Designing a minibinder against a bacterial DUF503 domain-containing protein

Target sequence: MTAVGLLTVDLQIPGSRSLKSKRKVVKSIVARLRQRFNVAVAEVDYLDKWQRCLIGVSAVSNDARHVDSQLRKALDSIEGMGLAVILDFEIEIL

Starting minibinder: MSLLRKLEEFFEEPDDGNFDEAVEVVKGAIGPERKEELDEELRRYRRIVRRALERKRNRRLYALVLVMLMYQLLEEFGGFDLPPEER

Predicted starting complex, target first:
């Protein structure tokens, strides 16, 4: 039975002084997640903010526990990069 | 370019019918016996899509759901790579 999950991660990027510098950090996070996980990833809000972004991550499986596990690992990967501060996150299985 | 990356680009700015257009590609690739099975999955997927729209209301998040639904659909029913030849 197909399960789709969404992770949203609200990030602060301290020290960013321009949209260009924020987007470089966002690109790094997105690239890491695409490389490590079988997920779709995008910046989904706060696109015009210098020090804030909302990252969306989606995953799919026939096993909802697998989806949840993958999204939690993706969240851990974002934290481990040390490029941004996690303000909040949400995981929802649809 | 990977299948997921291609799907992300296809759905990057979704409009009405993007998902339906992609479904028609899948329907063209499968045999007639599997079309009924596909229709059953699509009914389930429409429930997932409805939940995504009701809860998120963010076009970019909605696109991420469509990408993953199409990815799973192609993996289960396509078995074929998307056409590799760019025209």
């Amino acid at each position: 039975m197909t399960a789709v999950g969404l992770l949203t991660v609200d990030l602060q990027i301290p020290g960013s002084r321009s949209l260009k510098s924020k987007r470089k950090v966002v690109k790094s996070i997105v690239a890491r997640l695409r490389q490590r996980f079988n997920v779709a990833v995008a910046e989904v809000d706060y696109l015009d903010k210098w020090q804030r972004c909302l990252i969306g991550v989606s995953a799919v499986s026939n096993d909802a526990r697998h989806v949840d596990s993958q999204l939690r690992k993706a969240l851990d990967s974002i934290e481990g990069m040390g490029l941004a501060v996690i303000l909040d996150f949400e995981i929802e299985i649809l | 370019m990977s299948l997921l990356r291609k799907l992300e680009e296809f759905f990057e700015e979704p409009d009405d019918g993007n998902f339906d257009e992609a479904v028609e590609v899948v329907k063209g690739a499968i045999g007639p016996e599997r079309k009924e099975e596909l229709d059953e999955e699509l009914r389930r997927y429409r429930r997932i899509v409805r939940r995504a729209l009701e809860r998120k209301r963010n076009r970019r998040l909605y696109a991420l759901v469509l990408v993953m639904l199409m990815y799973q659909l192609l993996e289960e029913f396509g078995g074929f790579d998307l056409p590799p030849e760019e025209r």

Every structure and outcome described here is a computed prediction, not an experimental measurement.

The first design carries L69→Q. In the binder's fourth helix, L69 rests against V4 on a target strand. For the L69→Q variant, binding is predicted to deteriorate sharply, and the starting sequence stays in place. The variant cannot be positioned reliably on the target, so its contacts are unknown. A polar amide is presumably a poor partner for valine, which offers it no side-chain hydrogen bond.

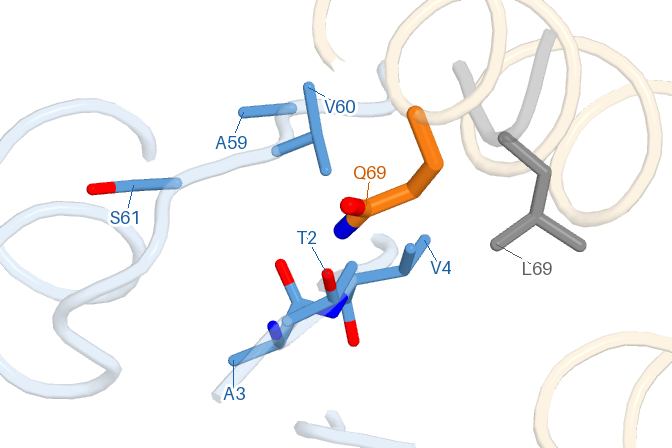
L69→Q laid onto the earlier pose near target V4, A59 and V60, with the old side chain gray, the new one orange and target residues blue. Here and below, any dashes link polar atoms that lie close in one sampled model; a bond that most other predictions lack is treated as absent in the text.

Next comes V67→A, in the same helix, where the valine touches target A40. Predicted affinity stays about the same, and the replacement is not kept. The alanine only grazes A40. Binder M68 gains contact with target V39, while binder L64 loses its backbone hydrogen bond to target S58. The valine's extra bulk seems to contribute little.

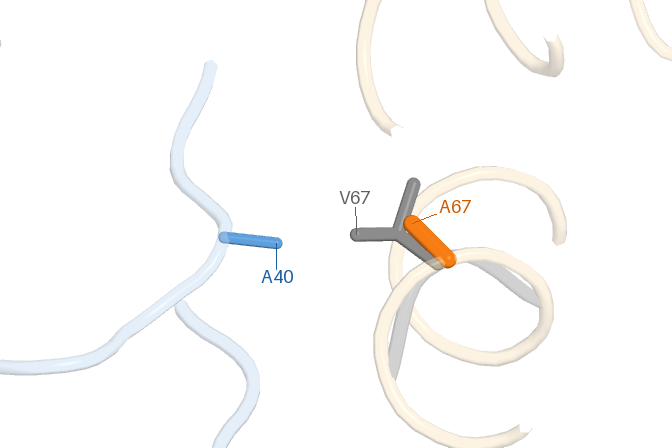
V67→A beside target A40.

N58→A alters the loop before the fourth helix, where the asparagine lies against target V44 and hydrogen bonds to its backbone. The predicted affinity class for N58→A is severely compromised, and the start remains the best design so far. No dependable pose emerges. Alanine has no polar side chain, so the likely cost is a hydrogen bond that fastens this loop to the target strand.

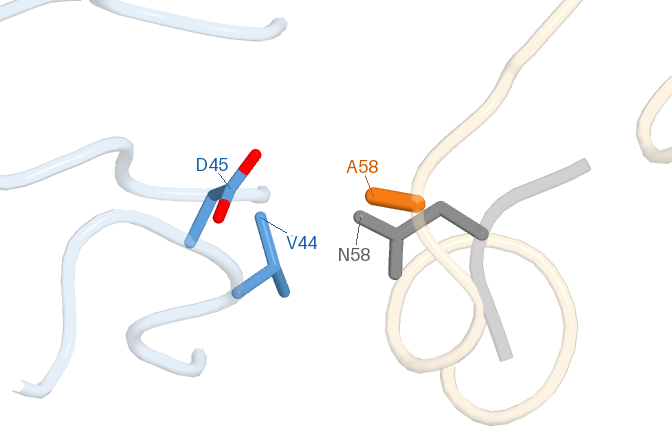
N58→A near target V44 and D45.

R44→E reverses a charge in the binder's third helix, where the arginine touches target M1. For this variant, modelled binding improves, and it becomes the best design so far. The glutamate contacts both M1 and T2 of the target and hydrogen bonds to the T2 backbone. Binder E41 also forms a hydrogen bond with T2. Carboxylates are good acceptors, which may suit the backbone amide and threonine hydroxyl at the start of the target chain.

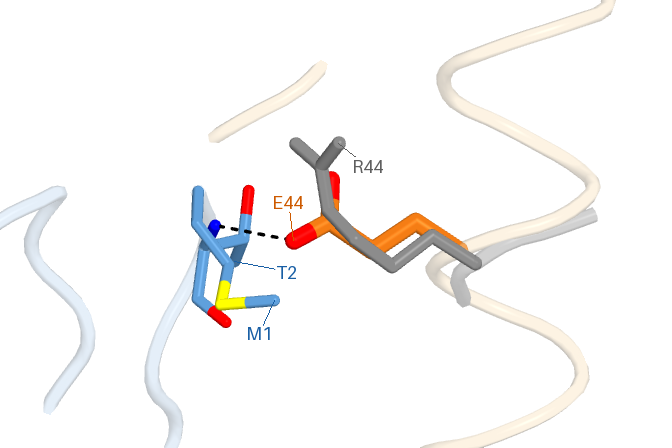
R44→E with target M1 and T2.

On this new background comes L4→W/Y45→Q/R51→M/V65→F. Binder L4 touches target N38 and V39, and Y45 touches target T2. Binder R51 lies against target L94 and bonds to its backbone, while V65 meets target L6 and L94. Predicted affinity goes down steeply, and the set is discarded. The model finds no trustworthy arrangement. Larger rings could crowd the interface and methionine cannot keep the arginine's hydrogen bond, but these effects cannot be separated.

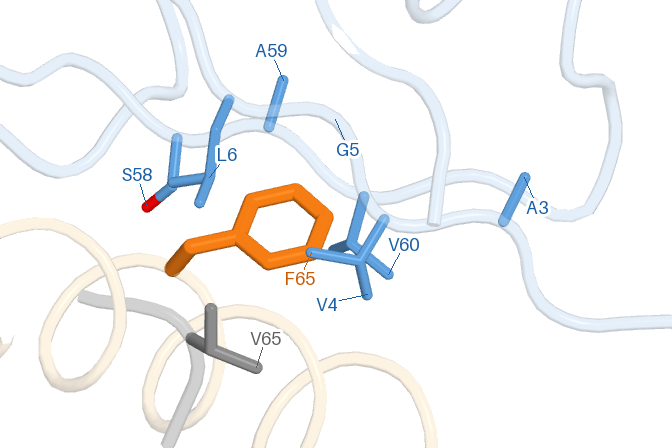
V65→F laid onto the earlier pose near target V4, L6 and S58.

D15→P changes a binder loop residue that has no lasting contact with the target. The computed affinity class is compromised, so D15 stays. Proline makes no steady contact either. Elsewhere, binder M68 reaches target V39, but binder E41 loses its hydrogen bond to target T2 and E44 no longer packs against that residue. Proline restricts the backbone and might shift the helices, though the contacts give no direct explanation.

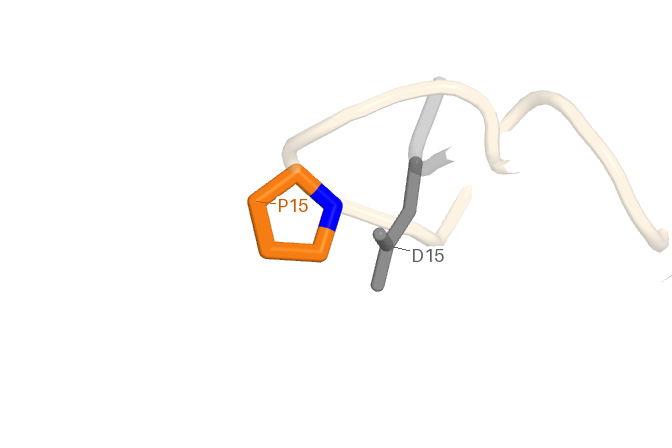
D15→P with the old binder laid onto the new pose and no target residue close enough to draw.

The next design is R5→K/E8→I/R60→F/M68→Y. In the first helix, R5 lies against the like-charged target R34, while E8 forms a salt bridge with R34, touches target A40 and bonds to the backbone of target V41. Binder R60 contacts target V44 and L47, and M68 covers target A40, S58, A59 and V60. Binding is expected to deteriorate greatly, and none of these is kept. The complex is too uncertain to inspect. Isoleucine cannot supply the glutamate's polar interactions, which is one possible cause among several.

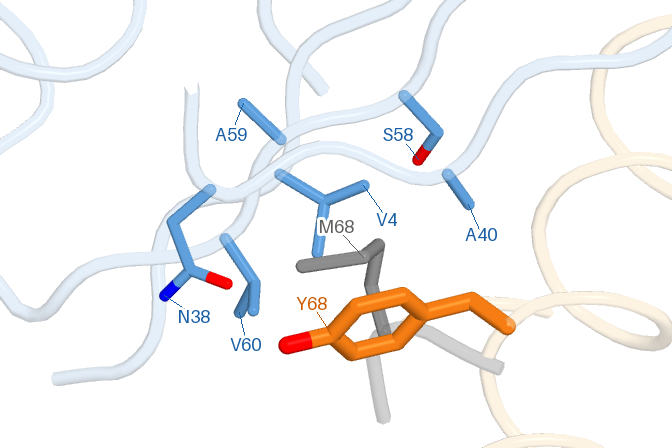
M68→Y near target A40, S58, A59 and V60.

E44→Y revisits the glutamate that touches target M1 and T2 and bonds to the T2 backbone. Predicted affinity for the E44→Y variant falls a long way, so glutamate is retained. Tyrosine keeps these same contacts, and only the hydrogen bond from binder E41 to T2 disappears. That hardly explains so large a drop. Since glutamate outperforms both arginine and tyrosine, its negative charge or smaller size may be what counts.

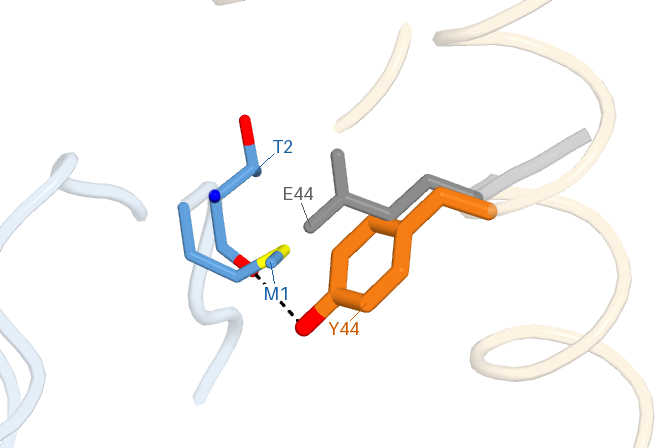
E44→Y with target M1 and T2.

L4→F enlarges the first-helix leucine that sits against target N38 and V39. Its predicted affinity class is heavily compromised, and leucine stays. Phenylalanine still touches N38 but loses V39, while binder M68 picks up target V4. A rigid, flat ring probably fits this loop less well than a branched aliphatic side chain. This replacement stands alone, so it shows that position 4 is sensitive in its own right.

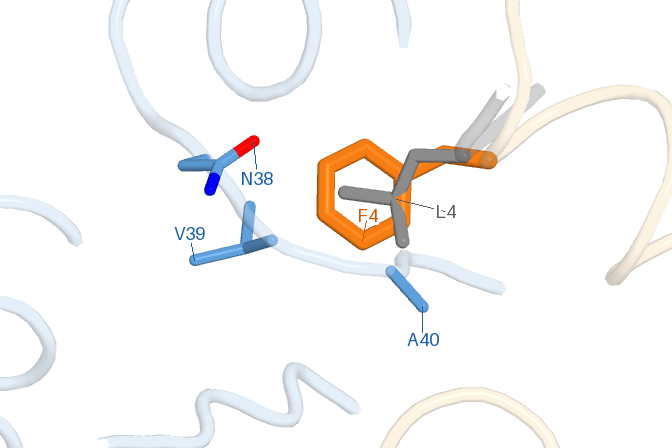
L4→F near target N38, V39 and A40.

In R5→D/E44→N/R55→N/N58→M, the original binder residues contact target R34, the M1–T2 segment, E92 and the V44 backbone, respectively, with R55 forming a salt bridge. For this variant, modelled binding deteriorates markedly, and the best design so far is unchanged. No reliable placement is found. An aspartate near R34 looks attractive on charge alone, but any benefit is hidden in a set that also removes the partner of E92 and the asparagine that alanine could not replace.

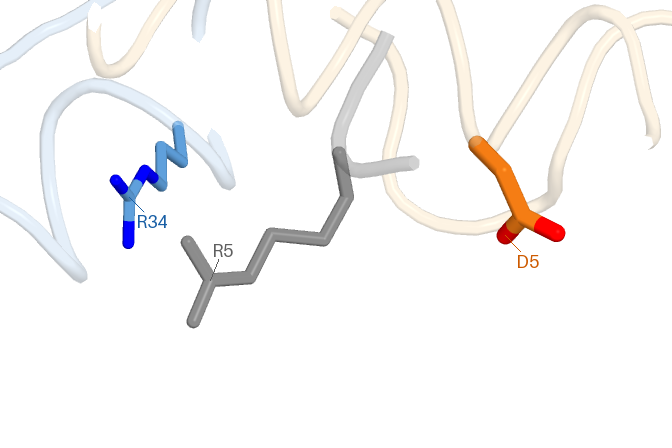
R5→D laid onto the earlier pose beside target R34.

M68→R puts a charge where methionine covers target A40, S58, A59 and V60. Predicted affinity goes down sharply, and methionine is kept. Arginine preserves those contacts, adds target V39 and bonds to the backbone of target N38, and binder E44 gains a hydrogen bond to target T2. However, binder L4 loses N38 and V39, and R5 moves away from target R34. The arginine may displace the first helix, and placing its charge on a mostly nonpolar patch is probably costly.

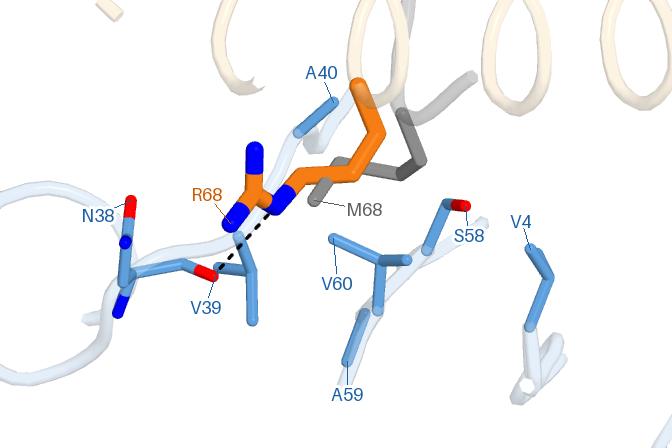
M68→R among target N38, V39, A40, S58, A59 and V60.

E40→K/K56→I/R60→A/E86→Q follows. Binder E40 and E86 have no steady target contacts. K56, in a loop, touches target L6 and forms salt bridges with target E90 and E92, while R60 lies against target V44 and L47. The predicted affinity class is improved, and the whole set joins E44 in the best design so far. I56 keeps L6 without the salt bridges, A60 keeps only V44, and K40 and Q86 stay clear of the target. Binder E44 trades packing on target T2 for another hydrogen bond to it. Nonpolar side chains may suit L6 and V44 better, but no single replacement can be credited.

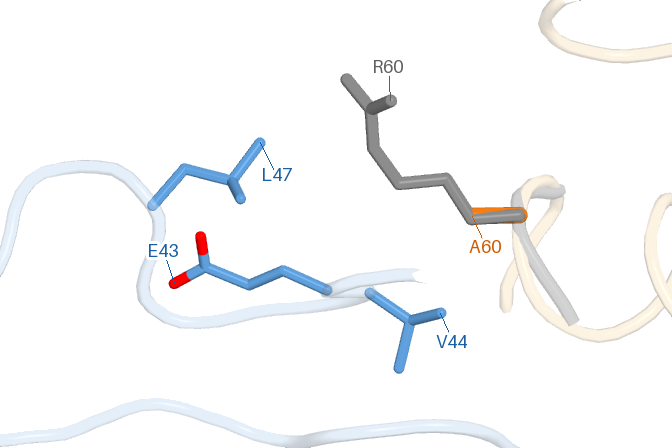
R60→A near target E43, V44 and L47.

E75→Q removes a charge from a fourth-helix residue with no persistent target contact. For the E75→Q variant, binding is predicted to weaken, and it is set aside. Glutamine also stays out of contact. Binder Y71 loses its hydrogen bond and packing with target N38, while M68 gains target V39. The loss at N38 may matter, although the contacts do not show how the replacement brings it about.

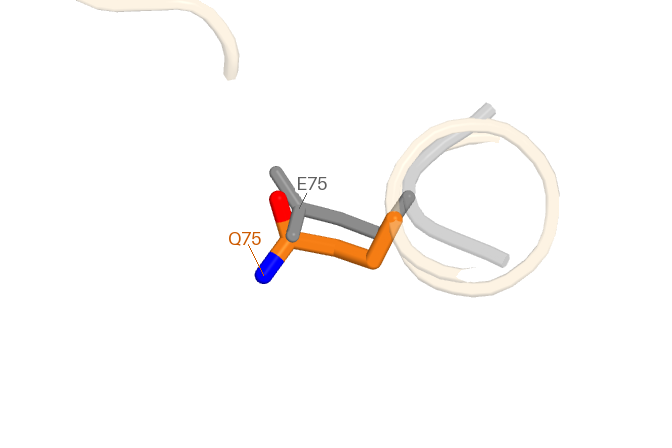
E75→Q, with no target residue near enough to draw.

L61→A shortens a fourth-helix leucine that spans target L6, T8 and V44. Predicted affinity drops substantially, so L61 remains. Alanine reaches only L6. Binder E44, A52 and V65 gain contacts with target T2, L94 and V4, respectively, but binder L4 leaves target N38 and V39, and R5 draws away from target R34. The small side chain likely leaves a gap over the strands, letting the binder settle differently.

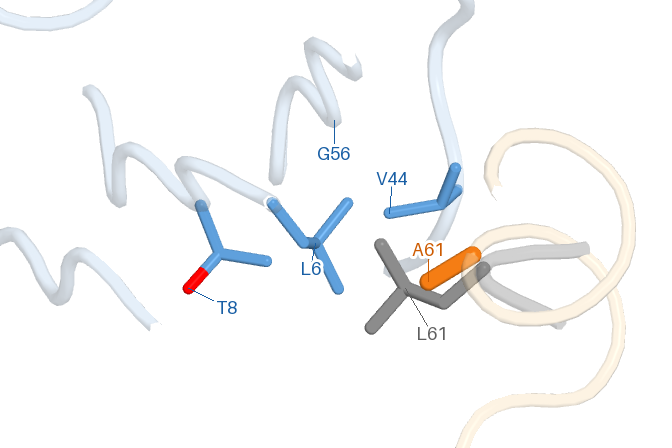
L61→A near target L6, T8, V44 and G56.

The next design combines E8→D/I48→Q/V65→M/M68→W. Binder E8 engages target R34, A40 and the V41 backbone, and I48, in the third helix, touches target T2, V4 and L94. Binder V65 meets target L6 and L94, and M68 covers target A40 and S58 through V60. The computed affinity class is badly compromised, and the set is dropped. Its pose remains unresolved. A shorter acid, a polar group on a nonpolar patch and added bulk are all plausible causes.

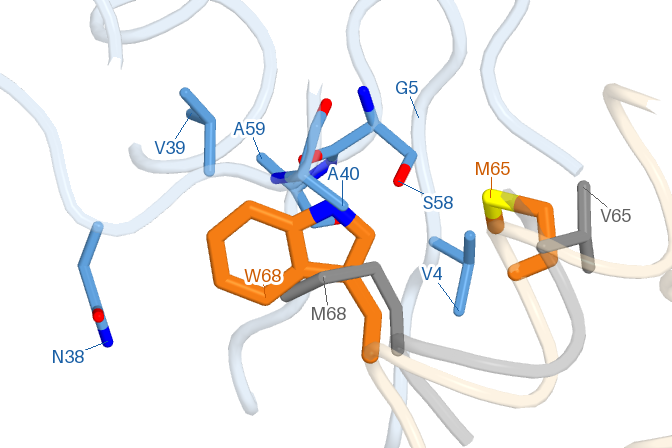
M68→W and V65→M laid onto the earlier pose near target V4, A40, S58 and A59.

L61→M offers a different nonpolar shape at the leucine touching target L6, T8 and V44. Modelled binding deteriorates, though less than with alanine, and leucine is again retained. Methionine holds L6 and V44 but misses T8. Binder Y71 also loses its interactions with target N38, while M68 gains target V39. Taken with the alanine result, this suggests that both the volume and the branching of leucine help fill the site.

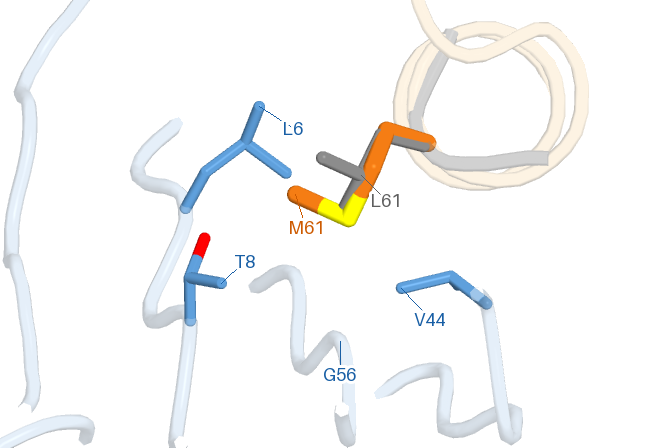
L61→M near target L6, T8, V44 and G56.

Now consider R5→M/A60→E/L61→Y/Q72→Y. In the best design so far, R5 lies against target R34 and hydrogen bonds to the backbones of R34, F37 and V39. Binder A60 touches target V44, L61 spans target L6, T8 and V44, and Q72 touches target V60 and bonds to target N62. Predicted affinity goes down greatly, and the set is not adopted. No credible pose is obtained. Losing the arginine's hydrogen bonds or crowding the leucine's site could each contribute.

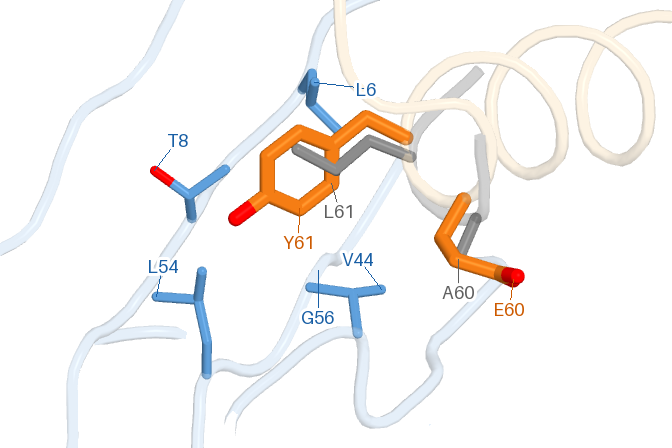
L61→Y and A60→E near target L6, T8 and V44.

The best design overall therefore carries E40→K/R44→E/K56→I/R60→A/E86→Q. Its interface is modelled with confidence, and its predicted binding is far better than that of the start.

Final minibinder: MSLLRKLEEFFEEPDDGNFDEAVEVVKGAIGPERKEELDKELREYRRIVRRALERIRNRALYALVLVMLMYQLLEEFGGFDLPPEQR

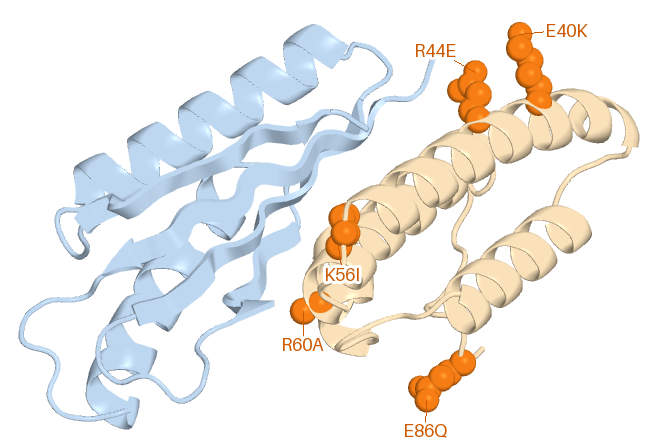
The final complex, with the target pale blue, the binder pale orange and side chains that differ from the start as orange spheres.

The predictions favor well-fitted aliphatic side chains against this target's strands. The clearest cases are binder L61 over target L6, T8 and V44, M68 over target A40 and S58 through V60, and L69 on target V4. Binder L4 similarly suits the target's N38–V39 loop. Binder I48, L64 and V65 extend the nonpolar surface, although none is tested alone. Position 67 tolerates alanine, and I56 and A60 are favored as members of a combined change.

Around this core, the predictions favor specific polar partners: asparagine at binder position 58 for the target's V44 backbone, and glutamate at position 44 for target T2. The final model also pairs binder R5 and E8 with the region around target R34, R51 with target L94, R55 with target E92, Y71 with target N38 and Q72 with target N62, though their individual worth is untested. The changes to avoid are a polar amide at binder position 69, a positive charge at 68, a smaller or unbranched side chain at 61, alanine at 58, and aromatic rings at 4 or 44. Even away from the interface, the predictions favor leaving binder D15 and E75 as they are.